# Reviewing an antibody Fv against zebrafish OTU1

The target was the OTU domain of ubiquitin thioesterase OTU1 from Danio rerio: VERRVVPADNSCLFTSVNYVMEGGVYDPACASEMRGLIAQIVASDPTAYSEAVLGKTNEEYCTWIRRDDTWGGAIEVSILSKFYQCEICVVDTQTVRVDRFGEDAGYTKRVLLIYDGIHYDPLQKV

The starting antibody Fv was: VH: QVQLVQSGAEVKKPGASVKVSCKGSGYDFTTHSIHWVRQAPGQRLEWIGEIDPDDGETRYNQKFKGRVTLTVDISASTAYMELSSLRSEDTAVYYCARWVHNKLAPGIWGQGTLVTVSS VL: DVVMTQSPLSLPVTPGEPASISCRSSQSLLSGIGVIGLNWYLQKPGQSPQLLIYGADIRRSGVPDRFSGSGSGTDFTLKISRVEAEDVGVYYCMQSYSSPYTFGQGTKVEIK

Folding the sequences together gives this model.
Amino acid sequence: VERRVVPADNSCLFTSVNYVMEGGVYDPACASEMRGLIAQIVASDPTAYSEAVLGKTNEEYCTWIRRDDTWGGAIEVSILSKFYQCEICVVDTQTVRVDRFGEDAGYTKRVLLIYDGIHYDPLQKV
Amino acid sequence: QVQLVQSGAEVKKPGASVKVSCKGSGYDFTTHSIHWVRQAPGQRLEWIGEIDPDDGETRYNQKFKGRVTLTVDISASTAYMELSSLRSEDTAVYYCARWVHNKLAPGIWGQGTLVTVSS
Amino acid sequence: DVVMTQSPLSLPVTPGEPASISCRSSQSLLSGIGVIGLNWYLQKPGQSPQLLIYGADIRRSGVPDRFSGSGSGTDFTLKISRVEAEDVGVYYCMQSYSSPYTFGQGTKVEIK
């Protein structure tokens, strides 16, 4: 695999996921769409996305994630794994661990991201 | 730039077949299904079917099953739609489309291919 | 098959005025993961359809913010807050919830 560097901004998780899912294309405009998609999914199931899970009310979280200055994390990766029906593996260079989202769901496709504690980049198979 | 470019217009007689090509560029062709949609003059859009380039699996609108065949050539990054036993009501613009966000909506469309069926 | 019904089918507009297009589906378009399979397109004369809005209310990047979508279940609305001359064409709703994927009849928007 090879790392494909995306700009280090507040939306790098979303642009990295978009890169691996949408045909290997960096699209900086995609982040606002993906934030909207996540907010729609979170709003649709307040029982699954409760204050206990989110750390804030469902409504507050939806407003929060739509802002372009917020960072996506594990909740967003988990949601995107279900949405794309694809295992997302995050290679954490700080802990030398691989976090696998959706590993038990029976998905036949897998994508990889690399994470350094602050920044996400996509990993592309060569 | 992500693009889908289709083959040129065709004129056919009733009973013939037509094969329309759709070449993808600017992305990994195997990552998204190619969908086919048609629009007869003055009519609404009508979904024909889809093919997954990765494994060749197809799904067809039952209206066209038995007359339509979808195929891909991965090495050419090209999908094909063949429609057989043509009738005059098959006169339409045929589009290929790629969905965005993996099945949310068709967001990238070819330019369309006019197929005219007349005697 | 899911039937998509648009109204009005013809919508003459004056530039600068708002416009509203309604779409109704014969069944709910809400998926099990919480995404709504309702999309809006504009087809300008001689062109391929352009995706404006998907998921009922998510605006595609590059689409002007005067376009907005709303609705849930079976009733959906596309609004143009201030119509411009470039907005003429035929607007379609489309469901992507269940194959065969189906489109509404279209709403022709034209300058009066």
């Amino acid at each position: 695999v090879e790392r494909r560097v995306v700009p280090a901004d507040n939306s790098c998780l979303f642009t990295s996921v978009n890169y691996v899912m949408e045909g290997g294309v960096y699209d900086p405009a995609c982040a606002s769409e993906m934030r909207g998609l996540i907010a729609q999914i979170v709003a649709s199931d307040p029982t699954a996305y409760s204050e206990a899970v989110l750390g804030k009310t469902n409504e507050e979280y939806c407003t929060w994630i739509r802002r372009d200055d917020t960072w996506g994390g594990a909740i967003e990766v988990s949601i995107l794994s279900k949405f794309y029906q694809c295992e997302i593996c995050v290679v954490d260079t700080q802990t030398v661990r691989v976090d696998r989202f959706g590993e038990d769901a029976g998905y036949t496709k897998r994508v990889l991201l690399i994470y350094d504690g602050i920044h996400y980049d996509p990993l592309q198979k060569v | 730039q992500v693009q889908l470019v289709q083959s040129g217009a065709e004129v056919k007689k009733p009973g013939a077949s037509v094969k329309v090509s759709c070449k993808g560029s600017g992305y990994d062709f195997t990552t998204h299904s190619i969908h086919w949609v048609r629009q007869a003059p003055g009519q609404r859009l009508e979904w024909i079917g889809e093919i997954d380039p990765d494994d060749g699996e197809t799904r067809y609108n039952q209206k066209f099953k038995g007359r339509v065949t979808l195929t891909v050539d991965i090495s050419a990054s090209t999908a094909y739609m063949e429609l057989s036993s043509l009738r005059s009501e098959d006169t339409a613009v045929y589009y290929c489309a790629r969905w965005v966000h993996n099945k949310l909506a068709p967001g990238i469309w070819g330019q369309g291919t006019l197929v005219t069926v007349s005697s | 098959d899911v039937v998509m019904t648009q109204s009005p089918l013809s919508l003459p507009v004056t530039p600068g005025e708002p416009a509203s297009i309604s779409c109704r589906s014969s069944q709910s378009l809400l998926s099990g993961i919480g995404v709504i399979g309702l999309n809006w397109y504009l087809q300008k004369p001689g062109q391929s359809p352009q995706l404006l809005i998907y998921g009922a209310d998510i605006r595609r990047s590059g689409v002007p913010d005067r376009f907005s979508g709303s609705g849930s279940g079976t009733d959906f609305t596309l609004k143009i807050s201030r119509v411009e001359a470039e907005d003429v064409g035929v607007y379609y709703c489309m469901q992507s919830y269940s194959s065969p994927y189906t489109f509404g009849q279209g709403t022709k928007v034209e300058i009066k």

Numbering is sequential along each chain. HC and LC mark the antibody's heavy and light chains, and numbered residues without either label belong to the target. Every structure and binding effect described here was computed, not measured.

The site combined acidic residues (Glu22, Asp27, Glu33) with a hydrophobic patch (Met34, Leu37, Ile41, Phe83, Tyr84), along with Gln40 and Lys109. Initially, the HC met the Glu22–Gly23 loop, the LC lay along the helix carrying Glu33 and Gln40, and CDR-H3 reached both.

## LC Ile36Gly + Tyr54His + Arg60Asn

LC Ile36 hydrogen-bonded to Gln40 through its backbone, framework residue LC Tyr54 bonded to and packed against Glu33, and LC Arg60 grazed Glu33. Predicted affinity fell sharply. No reliable pose emerged, so the loss could not be traced to particular contacts.

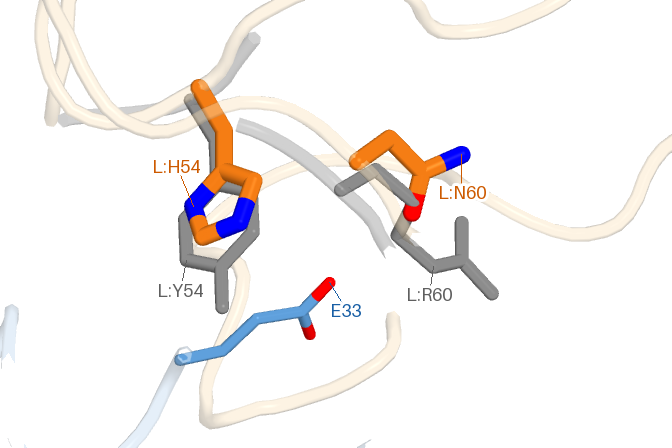
LC Tyr54His + Arg60Asn near Glu33, with old side chains gray, new ones orange and target residues blue. The close-ups each come from a single predicted structure, whose polar contacts are dashed; the text counts only contacts that most of the models share.

## HC His32Asn + HC Asn102Leu + LC Ile33Val

HC His32 hydrogen-bonded to Glu22, HC Asn102 rested on Tyr84, and LC Ile33 on Phe83. The combination was predicted to be neutral. HC Asn32 kept the bond, HC Leu102 met Glu33, Met34 and Leu37, and LC Val33 moved to Lys82, suggesting an even trade of packing.

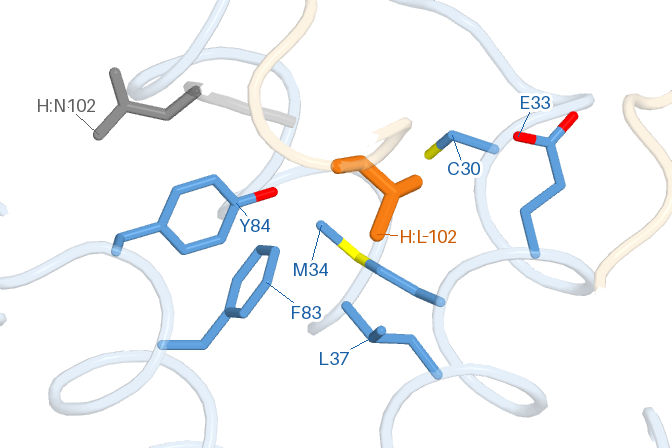
HC Asn102Leu near Met34, Leu37 and Tyr84, with the old binder overlaid on the new pose.

## HC Leu104Gln

HC Leu104, in CDR-H3, lay against Leu37 and Phe83. With glutamine, predicted affinity held steady. Contact with Phe83 survived and contact with Leu37 did not, so a fully hydrophobic side chain appeared unnecessary here.

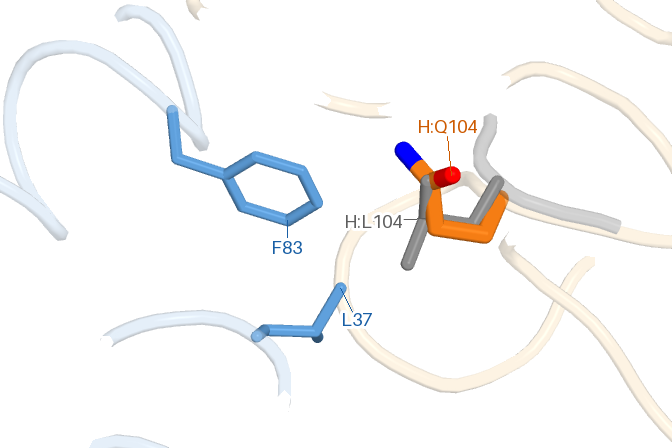
HC Leu104Gln beside Leu37 and Phe83.

## LC Ile33Phe + Arg60Lys + Ser61Leu

LC Ile33 touched Phe83, LC Arg60 grazed Glu33, and LC Ser61 hydrogen-bonded to Glu33 and the Ala29 backbone. This variant came out far behind in the prediction and had no dependable pose. Replacing a small, bonded hydroxyl with bulky leucine was a plausible cause, though never isolated.

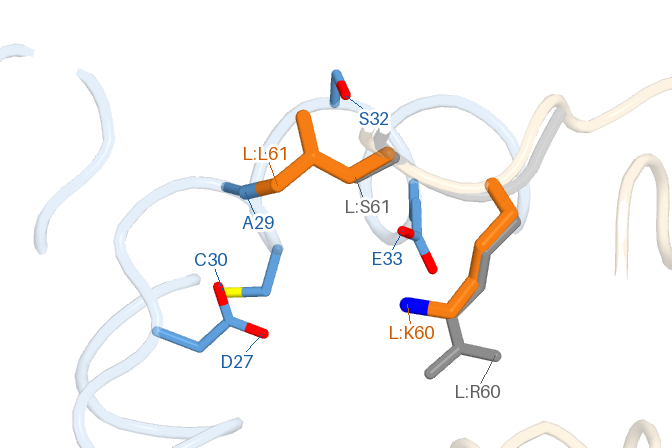
LC Arg60Lys + Ser61Leu near Ala29 and Glu33.

## HC Asn102His

HC Asn102 packed against Tyr84. Histidine performed about equally in silico. It touched Phe83 and Tyr84 and bonded to Glu22 through its backbone, gains perhaps offset by lost LC packing against Gly36 and Leu37.

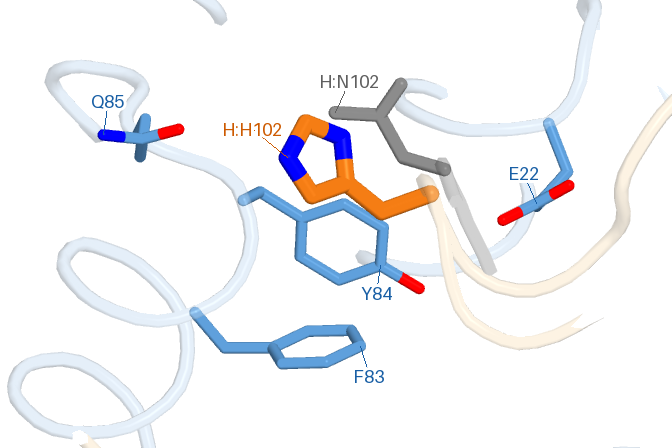
HC Asn102His with Glu22, Phe83 and Tyr84.

## HC Val100Thr + HC His101Lys + LC Ile33Leu

HC Val100 skimmed Glu22, HC His101 hydrogen-bonded to Glu22, Glu33 and Tyr84, and LC Ile33 touched Phe83. The variant underperformed in silico. HC Thr100 remained marginal and LC Leu33 shifted to Lys82. HC Lys101 lost the histidine's bonds and sat near Lys109, while HC Asp28 released Gly23. Lost bonds and like-charge repulsion probably both contributed.

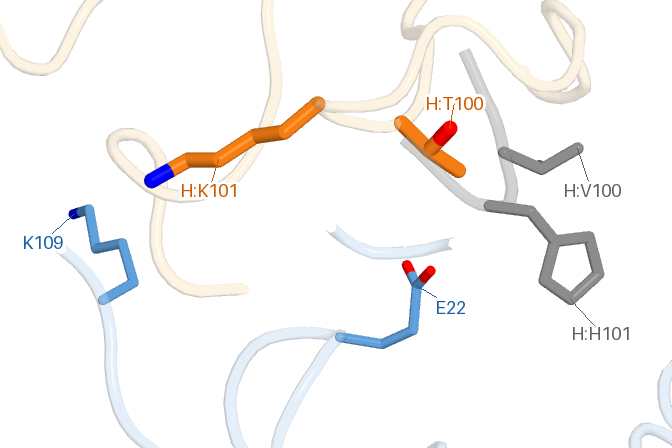
HC Val100Thr + His101Lys near Glu22 and Lys109, with the old binder overlaid on the new pose.

## HC His32Val

HC His32, in CDR-H1, both hydrogen-bonded to and packed against Glu22. Predicted affinity rose with valine, making this the best design so far. The packing remained, and HC Arg98 gained a bond to the Glu22 backbone. A smaller neighbor may have let that arginine settle against the loop.

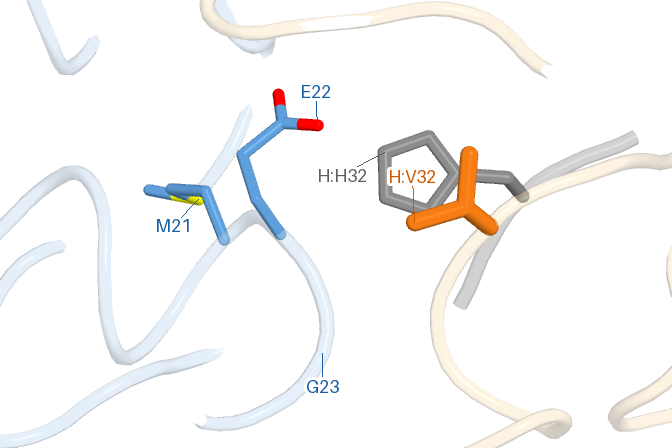
HC His32Val beside Met21, Glu22 and Gly23.

## HC Arg98Tyr

HC Arg98 formed a salt bridge with Glu22 and bonded to its backbone. Tyrosine was predicted to be deleterious. It preserved the backbone contact but could not pair with the carboxylate, suggesting that positive charge mattered here.

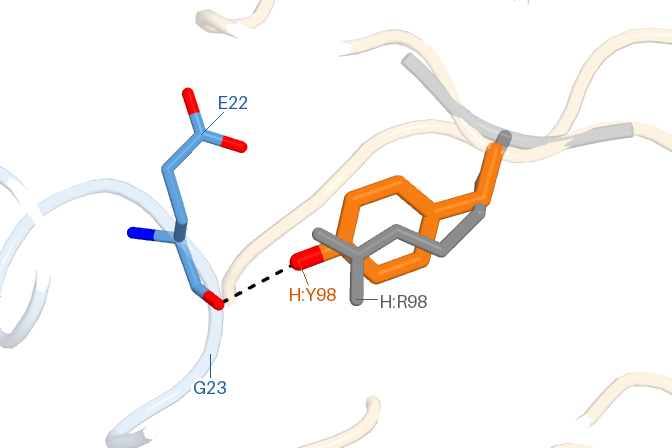
HC Arg98Tyr beside Glu22 and Gly23.

## HC Asp54Glu + HC Asn102Arg + LC Ile33Val

HC Asp54 had no consistent partner, HC Asn102 now contacted Glu22, Leu37 and Phe83, and LC Ile33 touched Lys82 and Phe83. The prediction came out level. The longer HC Glu54 formed a salt bridge with Lys109. HC Arg102 bonded to the Tyr84 and Gln85 backbones but approached that same lysine, and LC Val33 lost its packing, so gains and costs may have cancelled.

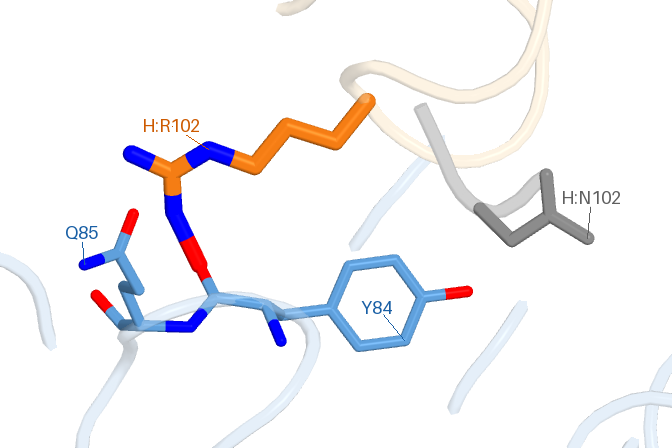
HC Asn102Arg near Tyr84 and Gln85, with the old binder overlaid on the new pose.

## HC Arg98Asn + HC His101Lys + LC Asp57His

HC Arg98 paired with Glu22, HC His101 bonded to Glu22, Glu33 and Tyr84, and LC Asp57 bonded to Gln40. Predicted affinity fell. None of the replacements made firm contact, and new interactions elsewhere, including HC Lys103 with Asn18 and Met34, apparently could not compensate.

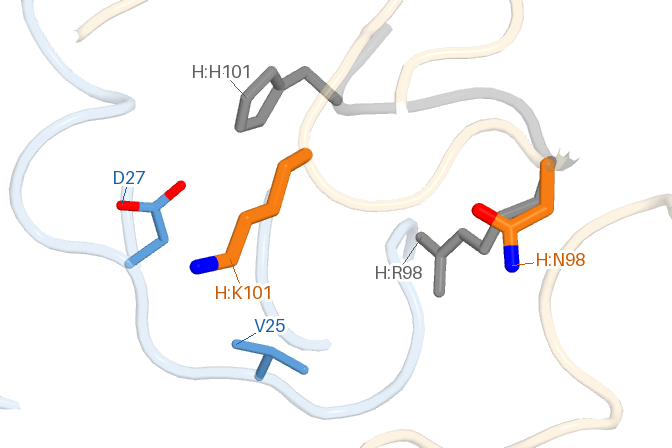
HC Arg98Asn + His101Lys near Val25 and Asp27, with the old binder overlaid on the new pose.

## HC Val32Asn + Asp54Glu + His101Lys

HC Val32 leaned on Glu22, HC Asp54 lacked a stable contact, and HC His101 bonded to Glu22, Glu33 and Tyr84. The variant came out slightly ahead in the prediction and became the best design so far. HC Asn32 only brushed the loop, but HC Glu54 paired with Lys109. This time HC Lys101 formed a salt bridge with Glu33 and bonded to Asn18. Complementary charges probably helped, although no single mutation could be credited.

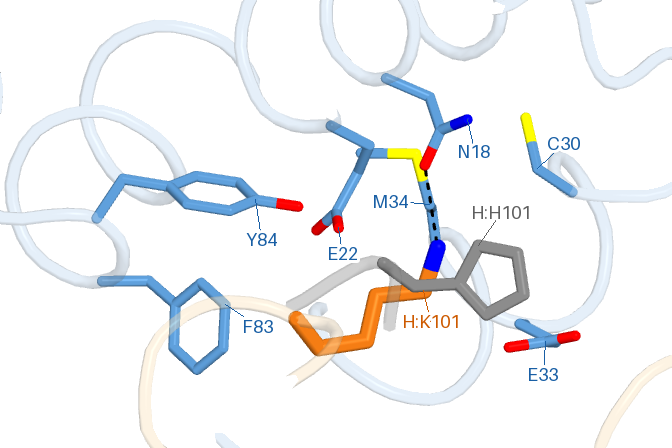
HC His101Lys among Asn18, Glu22, Glu33 and Phe83.

## HC Arg98Lys + HC Asn102Val + LC Gly34Trp

HC Arg98 held Glu22, HC Asn102 contacted Tyr84, and LC Gly34 lightly touched Gln40, Ile41 and Ser44. Predicted affinity scarcely moved. HC Lys98 lost the salt bridge, and HC Val102 traded Tyr84 for a backbone bond to Glu22. LC Trp34 covered Leu37, Gln40, Ile41 and Phe83, possibly making up for those losses.

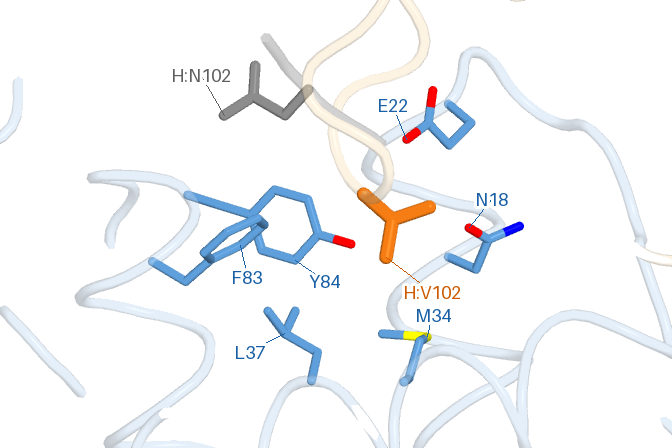
HC Asn102Val near Glu22 and Tyr84, with the old binder overlaid on the new pose.

## HC Lys101Phe

HC Lys101 bonded to Asn18 and paired with Glu33. Phenylalanine slightly underperformed in silico. The ring packed against Glu33, Met34 and Phe83 but could make neither polar interaction. A new salt bridge from LC Arg60 to Glu33 may have softened the loss.

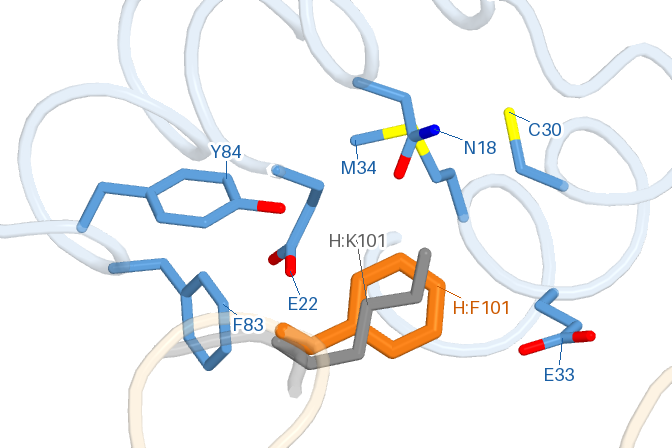
HC Lys101Phe among Asn18, Glu33, Met34 and Phe83.

## HC Asn102Arg + HC Leu104Gln + LC Ile33Val

HC Asn102 contacted Tyr84, while HC Leu104 and LC Ile33 rested on Phe83. Together the mutations were predicted to be beneficial, giving a new best design so far. HC Arg102 formed salt bridges with Asp27 and Glu33, bonded to Asn18, and packed against Cys30 and Met34. HC Lys101 shifted to Met21 and Tyr84, HC Gln104 kept Phe83, and LC Val33 met Lys82. Unlike the earlier arginine near Lys109, this one reached acidic partners, a likely but unisolated source of the gain.

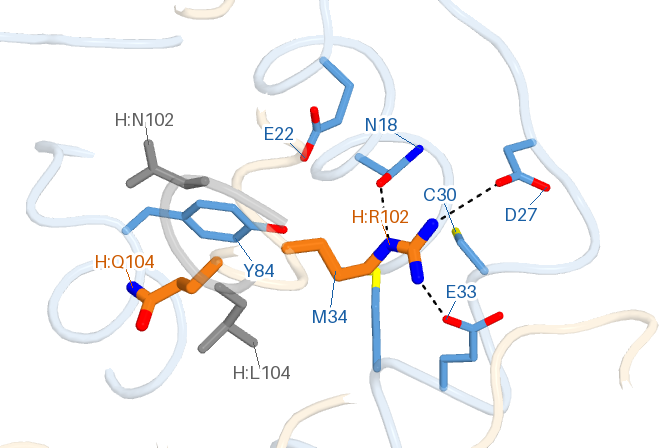
HC Asn102Arg + Leu104Gln near Asn18, Asp27 and Glu33, with the old binder overlaid on the new pose.

## LC Asp57Ile

LC Asp57, in CDR-L2, hydrogen-bonded to Gln40. Isoleucine was predicted to be neutral. It hardly reached Gln40, suggesting that the bond contributed little.

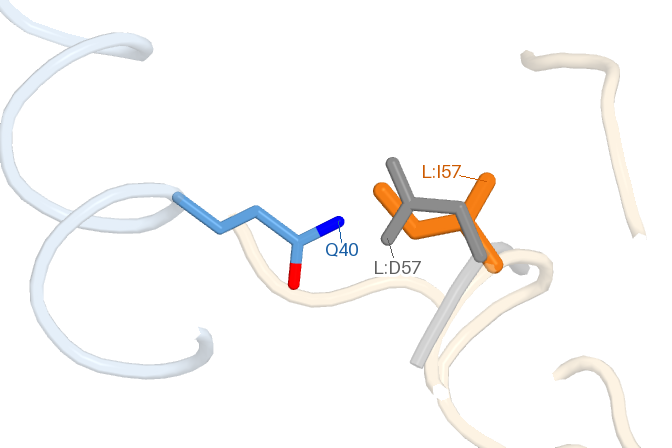
LC Asp57Ile beside Gln40.

## HC Arg102Trp

HC Arg102 bridged Asp27 and Glu33. With tryptophan, predicted affinity fell. The ring packed broadly, including against Met34, Phe83 and Tyr84, and the bond to Asn18 persisted. The added packing apparently could not replace the arginine's salt bridges.

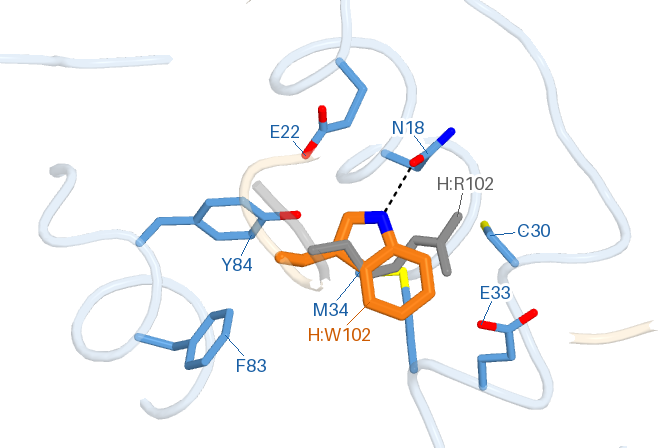
HC Arg102Trp among Glu33, Met34, Phe83 and Tyr84.

## HC Asn32Leu + HC Ser33Asp + LC Ile36Thr

HC Asn32 now hydrogen-bonded to Glu22, HC Ser33 had no lasting contact, and LC Ile36 merely grazed Gln40. The variant roughly tied in silico and was not kept. HC Leu32 packed against Glu22 while the other replacements stayed peripheral, consistent with an even exchange of bonding for packing.

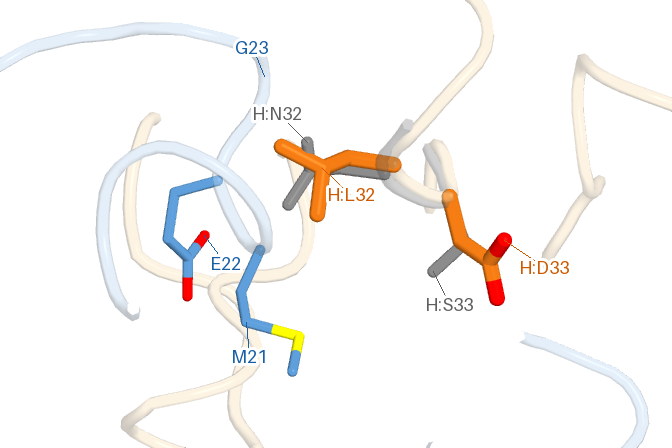
HC Asn32Leu + Ser33Asp near Met21, Glu22 and Gly23.

## The final design and what the predictions favor

The best design overall was: VH: QVQLVQSGAEVKKPGASVKVSCKGSGYDFTTNSIHWVRQAPGQRLEWIGEIDPEDGETRYNQKFKGRVTLTVDISASTAYMELSSLRSEDTAVYYCARWVKRKQAPGIWGQGTLVTVSS VL: DVVMTQSPLSLPVTPGEPASISCRSSQSLLSGVGVIGLNWYLQKPGQSPQLLIYGADIRRSGVPDRFSGSGSGTDFTLKISRVEAEDVGVYYCMQSYSSPYTFGQGTKVEIK

It carried HC His32Asn + Asp54Glu + His101Lys + Asn102Arg + Leu104Gln and LC Ile33Val. It far outperformed the starting Fv in silico, with a confidently modelled interface.

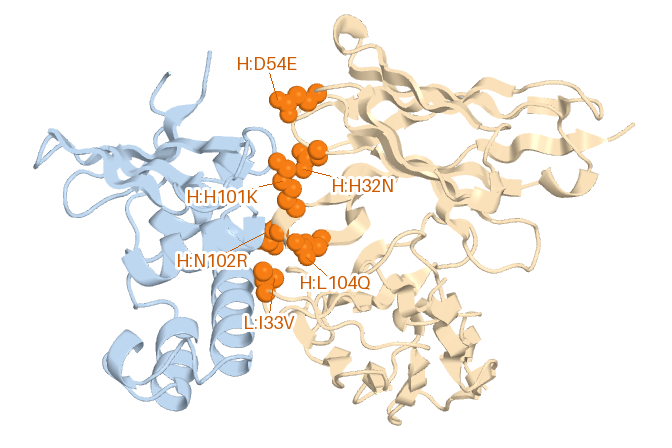
The final complex, with the target pale blue, the binder pale orange and mutated side chains as orange spheres.

The predictions favored a positively charged CDR-H3 facing the acidic residues: HC Arg98 at Glu22, HC Arg102 between Asp27 and Glu33, and HC Lys101 alongside. Aromatic replacements lost ground at all three positions, though only slightly at HC 101. Placement seemed as important as charge, since variants that put a basic side chain near Lys109 gained nothing. That lysine paired instead with the acidic HC Glu54.

At HC 32, valine was favored over histidine, while asparagine and leucine were tolerated in combinations. HC 104 accepted a polar side chain and LC 57 a nonpolar one. LC Val35 supplied hydrophobic contact with Ile41 and Phe83, and HC Asp28 held Gly23 through its backbone. Finally, the predictions favored keeping the hydroxyl-bearing LC Tyr54 and LC Ser61 at Glu33: the largest predicted losses came from variants that replaced one or the other, although each also carried other mutations.